# Substitutions in a minibinder against the nucleoid-associated protein HCH52_08305

Target, bacterial HCH52_08305: MGGFPGGNMNQLLQQAQKMQKDMAKAQEELANMVVEASSGGGLVTCRMNGEHQLTELQINPEALNAEDAEMLQDAIITAVNEASHKLAAASEEKLGQFGALAKGL

Starting 94-residue minibinder: PSVAEEIDEHLRRAARVLRRLRRRFEEAGSVEEVEQIIAGTRELMFETARAFIRALLEGDEERAEANISVLADAAYMLERAKAKREEIARRLRQ

Modelled complex:
């Protein structure tokens, strides 16, 4: 703890308040996000919100049949996993800076 | 058993599997343990995608939505497990 060089308690409080405000903004932006992913050349498309809920999962009707069920299963899994990965990447991009700041404590 | 009953059995099993995977995730301390969680999560996703397709073919919107919810939960677990595997592997390289 290096003490309070000229910056003192007021500067520390201002920095803490700014960090809290920036965190709240980043969390709000993430909560309002919707990501989209597709697979199988567009046979499956999905949308996922910031709460990790799939709000849309569309299958091209021409692909919806029992004959190629495993291929369709794989396409569904691929699209869902890609959407989840995009959200994880966005979360790291927006919130990762706060993890770095925490290391300075 | 009807298609609906089979899907319901899958959904009940999926709930139990997810609870077990979450507990194992919290307790996991090795790459091997996390790899087992990843494998179990992928197997659950495969089974759930199948149940989802079956629900769609039956026109069963309620059960299709239930399987969508499980797919989302499993995908989230898979991302978390992959991140934990990287964290543990990184520490072992030091």
């Amino acid at each position: 703890m290096g003490g309070f060089p000229g910056g003192n308690m007021n500067q520390l409080l201002q920095q803490a308040q700014k960090m809290q405000k920036d965190m709240a903004k980043a969390q709000e932006e993430l909560a309002n996000m919707v990501v989209e992913a597709s697979s199988g050349g567009g046979l499956v498309t999905c949308r996922m919100n910031g709460e990790h809920q799939l709000t849309e999962l569309q299958i091209n009707p021409e692909a919806l049949n029992a004959e190629d069920a495993e291929m369709l299963q794989d396409a569904i899994i691929t699209a869902v996993n890609e959407a989840s990965h995009k959200l994880a990447a966005a979360s790291e991009e927006k919130l990762g800076q706060f993890g770095a700041l925490a290391k300075g404590l | 058993p009807s298609v609906a009953e089979e899907i319901d059995e899958h959904l009940r099993r999926a709930a139990r599997v997810l609870r077990r995977l979450r507990r194992r995730f919290e307790e996991a301390g090795s790459v091997e343990e996390v790899e087992q969680i990843i494998a179990g999560t992928r197997e659950l996703m495969f089974e759930t995608a199948r149940a989802f397709i079956r629900a769609l073919l039956e026109g069963d919107e309620e059960r299709a939505e239930a399987n969508i919810s499980v797919l989302a939960d499993a995908a989230y677990m898979l991302e978390r497990a992959k991140a934990k595997r990287e964290e543990i592997a990184r520490r072992l390289r030091q």

The site combines a helical stretch of the target, from L72 to A88, with its strand residues L57 and I59 and loop residues H52, L54 and L64. The binder meets this largely nonpolar surface with helices 2 and 3. All structures and binding effects described here come from computation rather than measurement. Each mutant is made from the current lead, initially the starting binder, and its substitutions are carried forward only if it ranks higher.

## L71V and A75L

In binder helix 3, L71 grazes target L54, I76 and V80, while A75 makes a backbone hydrogen bond to target S84. In this mutant, predicted recognition of the target is poorer than in the current lead. No reliable pose emerges. Leucine may crowd the target helix, but the two substitutions cannot be separated.

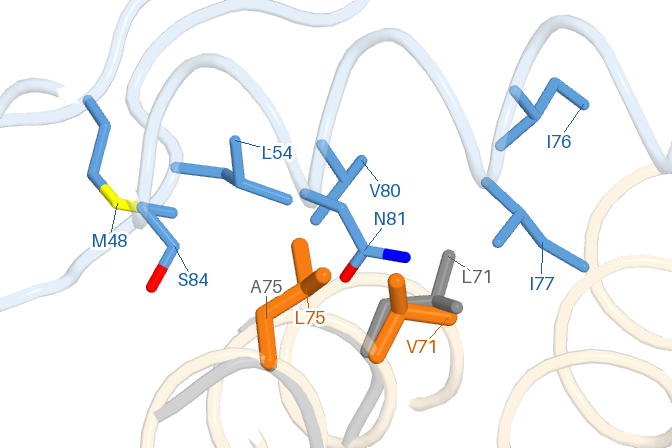
A75L and L71V overlaid on the earlier pose near target L54, V80 and S84, with old side chains gray, new ones orange and target residues blue. Only one of the repeated predictions is pictured each time, with dashes for its possible hydrogen bonds; a bond that most other predictions lack is treated as absent in the text.

## I53V

Binder I53, in helix 2, rests against target L72, Q73 and I76. Under I53V, predicted affinity moves downward. The binder cannot be placed with confidence. Valine is one carbon smaller, which may loosen packing in this sequence background.

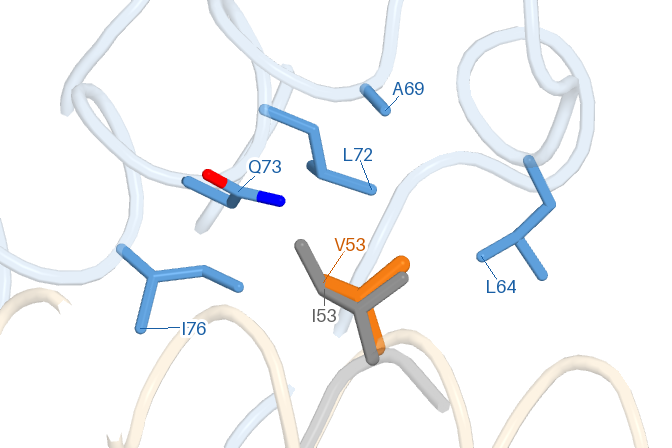
I53V beside target A69, L72, Q73 and I76.

## F52A and L78F

Binder F52, in helix 2, lies against target L57, I59 and I76, and L78, in helix 3, skims target N81. Relative to the current lead, the pair is predicted to be worse. The modelled pose is uncertain. Either lost hydrophobic bulk at 52 or an ill-fitting ring at 78 could be responsible.

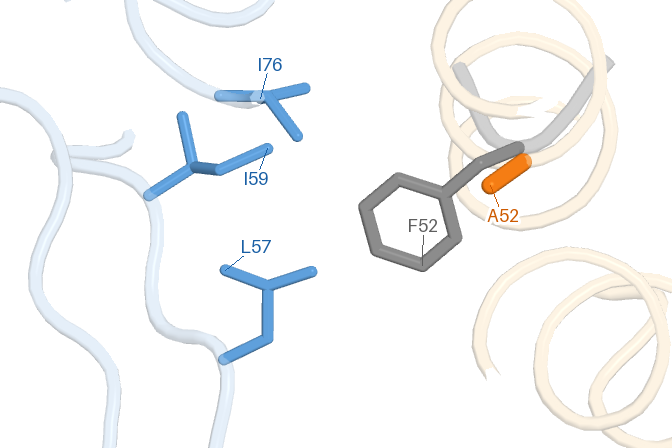
F52A overlaid on the earlier pose, with target L57, I59 and I76.

## I53V and L78I

This mutant shortens binder I53, which contacts target L72, Q73 and I76, and shifts the branching of binder L78, which brushes target N81. Predicted recognition improves, and the mutant becomes the current lead.

V53 keeps the contact with target L72, I78 still only brushes target N81, and binder F46 loses its packing and backbone hydrogen bond with target Q73. Because I53V alone ranks lower, L78I appears to make the difference, although the contacts do not explain how.

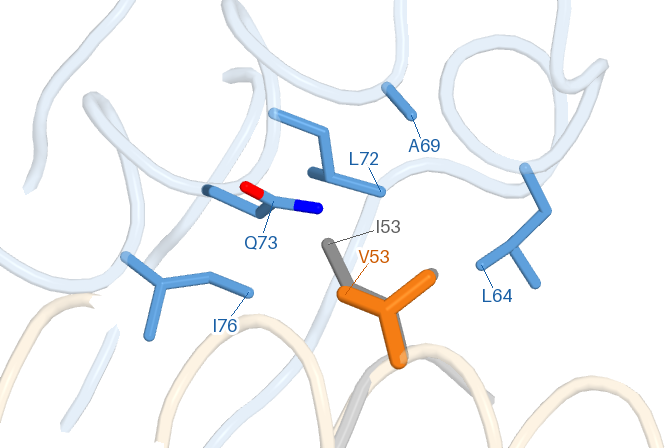
I53V in the double mutant, with target A69, L72, Q73 and I76.

## A49N and Y76H

Binder A49, in helix 2, sits against target Q73 and I77, and Y76, in helix 3, meets target H52. Under these substitutions, computed affinity falls steeply. No dependable pose is found. Asparagine may be too large and polar for the space at 49, and histidine offers less surface than tyrosine, but neither is tested alone.

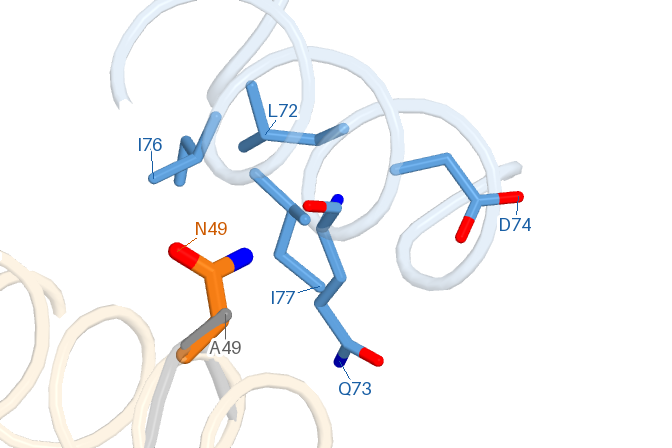
A49N overlaid on the earlier pose, with target Q73, I76 and I77.

## I68F

Binder I68, in helix 3, nestles against target L54 and L57. Against the current lead, I68F is predicted to be far worse. The complex has no well-defined arrangement. Both side chains are hydrophobic, so the likely problem is the fit of a larger, rigid ring against these leucines.

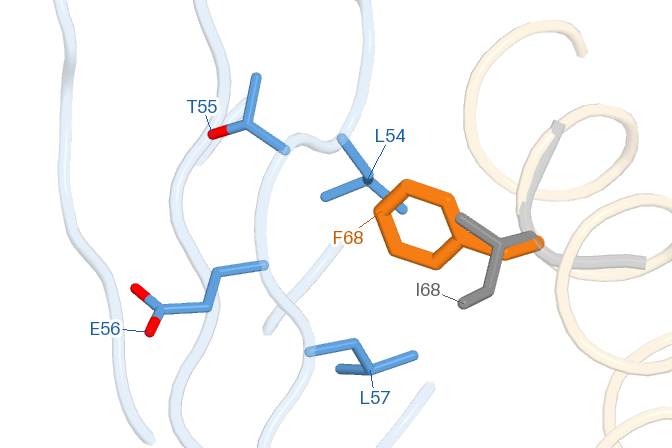
I68F overlaid on the earlier pose, with target L54 through L57.

## A72R

Binder A72, one turn further along helix 3, touches target L54. In the A72R mutant, modelled recognition is far poorer than in the current lead. No trustworthy pose results. A long, charged side chain probably cannot be accommodated where a methyl group meets leucine.

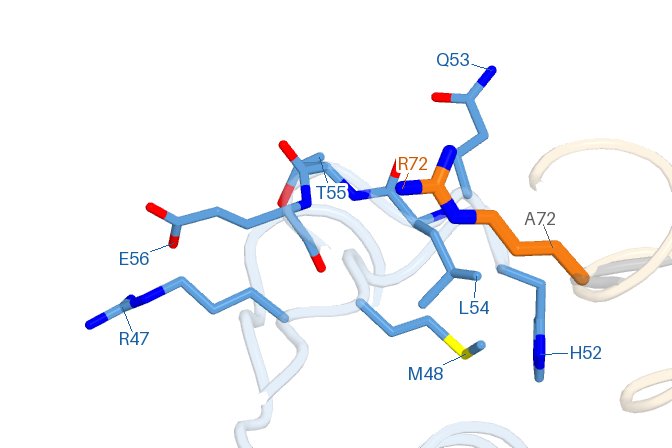
A72R overlaid on the earlier pose, with target M48, H52 and L54.

## M45Q

Binder M45, in helix 2, lies across target I77 and N81. Under M45Q, predicted affinity moves sharply upward, and this mutant becomes the current lead.

Q45 still rests on target I77 and now forms a hydrogen bond to target N81. Glutamine has about the reach of methionine but ends in an amide. The gain plausibly comes from giving the target asparagine a polar partner while preserving the neighbouring packing.

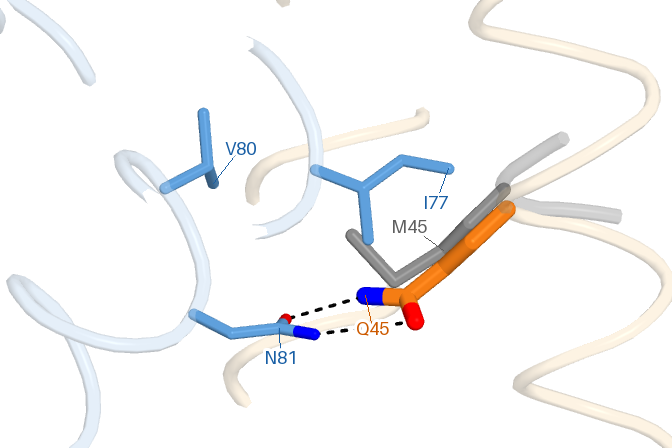
M45Q beside target I77, V80 and N81.

## R22G

Binder R22, in helix 1, has no persistent contact with the target. R22G is computed to be about equivalent to the current lead and is not retained. G22 makes no lasting contact either, consistent with a position away from the interface.

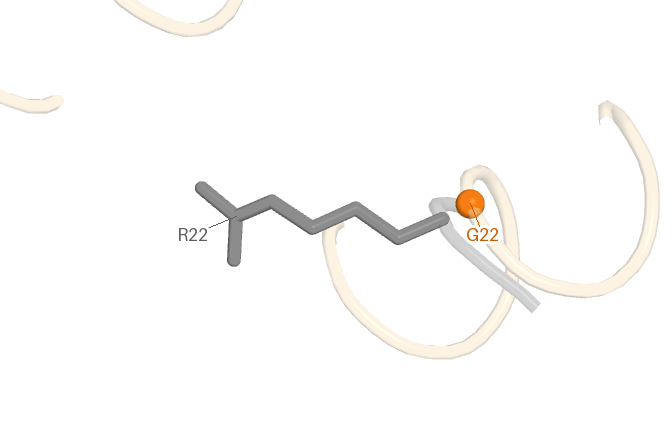
R22G, with no target residue near enough to draw.

## L57Y and I78N

Binder L57, in helix 2, contacts target loop residues L64 and N65, while binder I78 grazes target N81. In this mutant, predicted recognition is poorer than in the current lead.

Y57 stays against target L64 and adds a hydrogen bond to its backbone. However, N78 makes no stable contact, and binder V53 loses its contact with target Q73. The new bond seems not to offset the lost packing, though either substitution could carry the penalty.

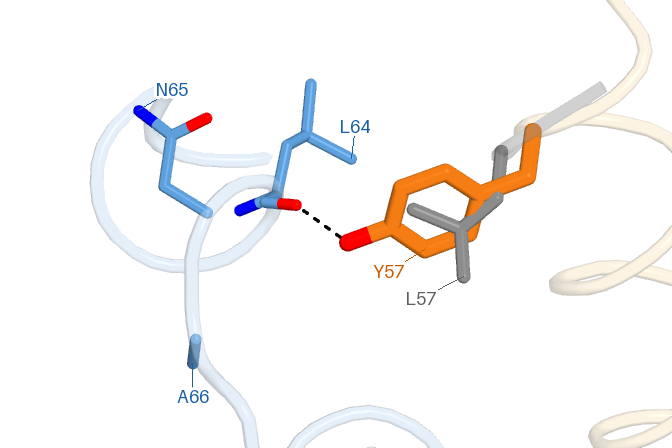
L57Y beside target L64, N65 and A66.

## F46M

Binder F46, in helix 2, now only skims target Q73 and I77. Under F46M, expected affinity scarcely moves, and the current lead stands. M46 lightly touches target I77, suggesting that the ring contributes little in this background.

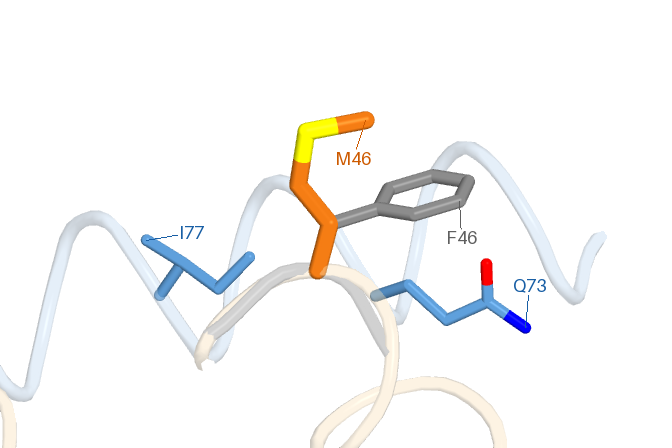
F46M beside target Q73 and I77.

## R50Q

Binder R50, in helix 2, leans on target Q73. R50Q is predicted to roughly match the current lead, so arginine stays. Q50 makes the same contact, which apparently does not require a positive charge.

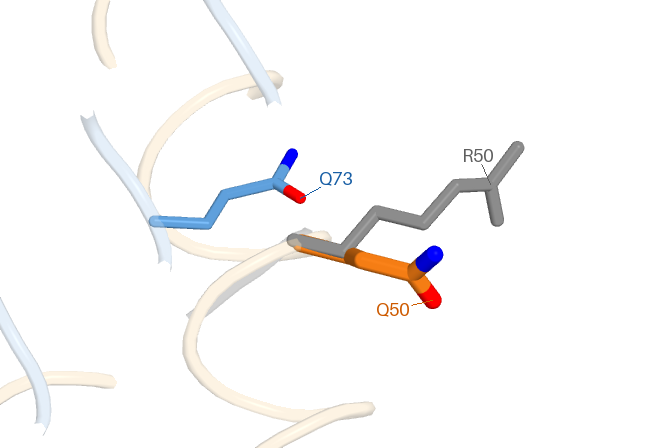
R50Q beside target Q73.

## I68W and E79K

Along binder helix 3, I68 contacts target L54 and L57, and E79 contacts target S84, H85 and A88. In this mutant, predicted recognition is far poorer than in the current lead.

The binder adopts a different pose, with W68 against target F4, P5, A102 and L105, and K79 without a steady partner. As with I68F, a ring may not fit the original site, although the charge reversal at 79 could also contribute.

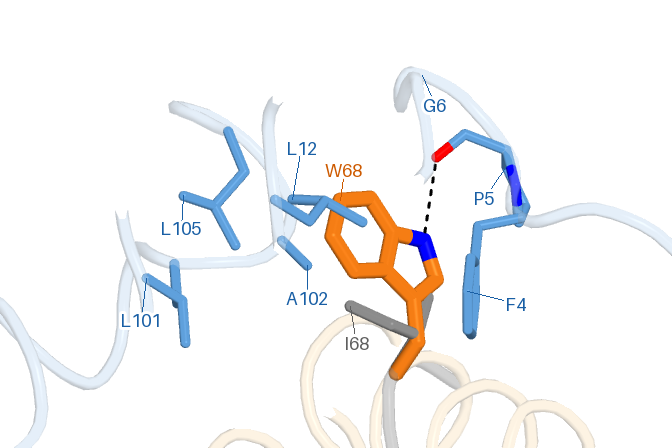
I68W with the old binder overlaid on the new pose, near target F4, P5, A102 and L105.

## A72M

Binder A72 presents its methyl group to target L54. Under A72M, modelled affinity moves downward. M72 reaches target M48 and H52 as well as L54, but binder A75 loses its packing against target V80. The longer side chain may prop helix 3 away from the target, so that local gains cost a close fit nearby.

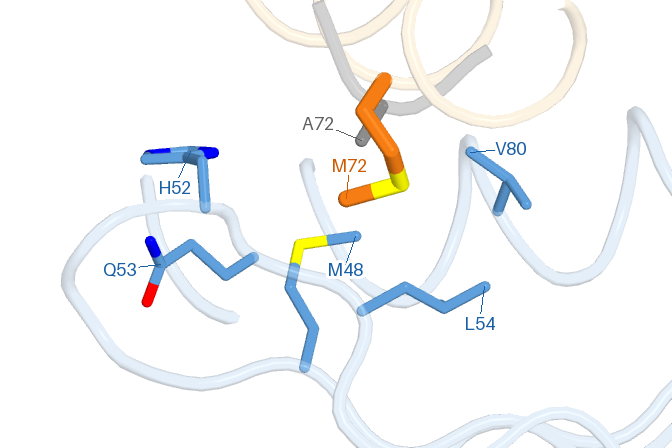
A72M among target M48, H52, L54 and V80.

## F46R and F52L

In binder helix 2, F46 brushes target Q73 and I77, while F52 sits against target L57, I59 and I76. The double mutant is predicted to be better than the current lead and replaces it.

R46 just reaches target I77, and L52 keeps only the packing with target I76. Binder A75 gains contact with target N81, while binder A72 eases off target L54. A smaller hydrophobic residue at 52 may let the helices settle differently, and arginine may suit the edge of the interface, but neither effect is isolated.

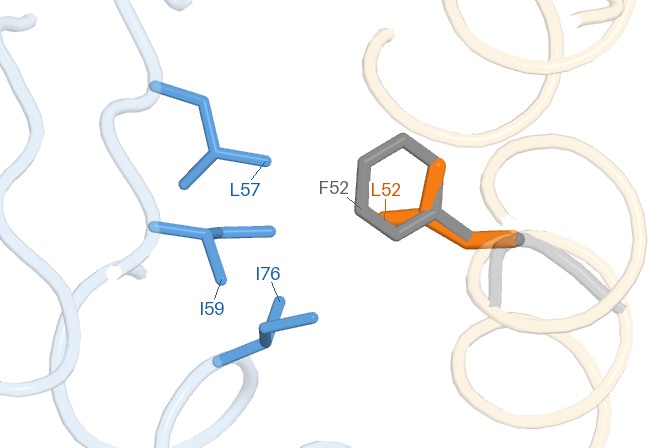
F52L beside target L57, I59 and I76.

## L57P and A72I

Binder L57 lies against target L64 and N65, and binder A72 now only grazes target M48, H52, L54 and V80. In this mutant, computed recognition is poorer than in the current lead.

P57 has no lasting contact, I72 presses against target H52 and L54, and binder V53 loses contact with target A69. Proline may distort helix 2, and added bulk at 72 may again be unfavorable.

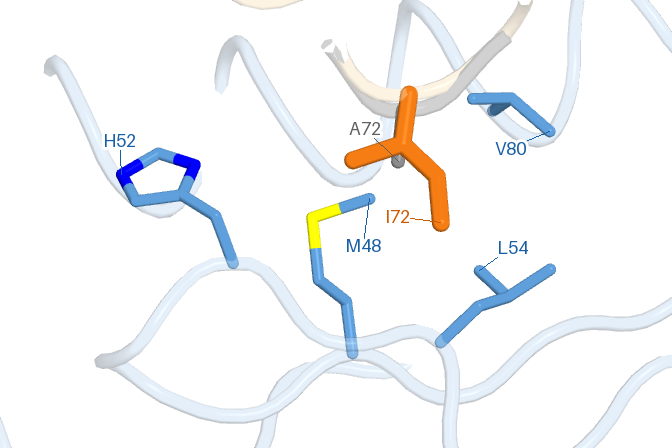
A72I among target M48, H52, L54 and V80.

## The design with M45Q, F46R, F52L, I53V and L78I

The best design overall carries these five substitutions. It is predicted to bind far better than the start, with a confidently modelled interface.

Final sequence: PSVAEEIDEHLRRAARVLRRLRRRFEEAGSVEEVEQIIAGTRELQRETARALVRALLEGDEERAEANISVLADAAYMIERAKAKREEIARRLRQ

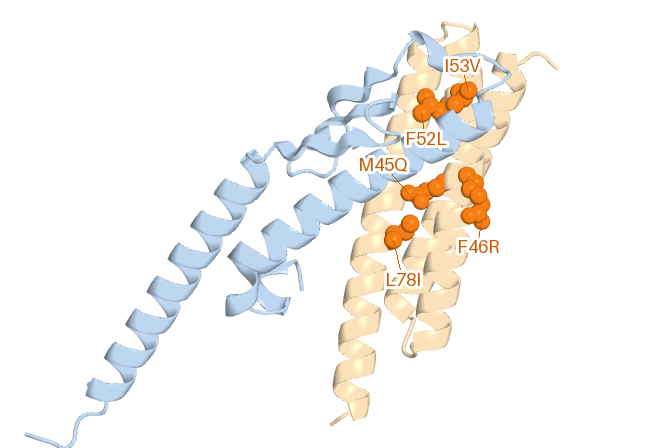
The final complex, with the target pale blue, the binder pale orange and side chains that differ from the start as orange spheres.

## What this target wants from a binder

On binder helix 2, the predictions most clearly favor glutamine at 45, which packs against target I77 and hydrogen-bonds to target N81. The rest of the favored face is mostly aliphatic: a small A49 against target Q73 and I77, L52 against target I76, V53 against target A69, L72 and Q73, and L56 and L57 against target L64. Binder V53 is supported only together with I78, and L52 only together with R46. Binder positions 22, 46 and 50 tolerate the single substitutions tried.

On helix 3, the predictions favor isoleucine at 68 against target L54 and L57, and alanine at 72. The best design also keeps A75 close to target V80, N81 and S84, Y76 against target H52, and E79 hydrogen-bonded to target H85, although these three are varied only in double mutants.

The predictions argue against aromatic rings at binder position 68 and larger residues at 72. Less certainly, since the evidence comes from paired substitutions, they disfavor bulk at 49 or 75, alanine at 52, tyrosine or proline at 57, phenylalanine or asparagine at 78, and lysine at 79.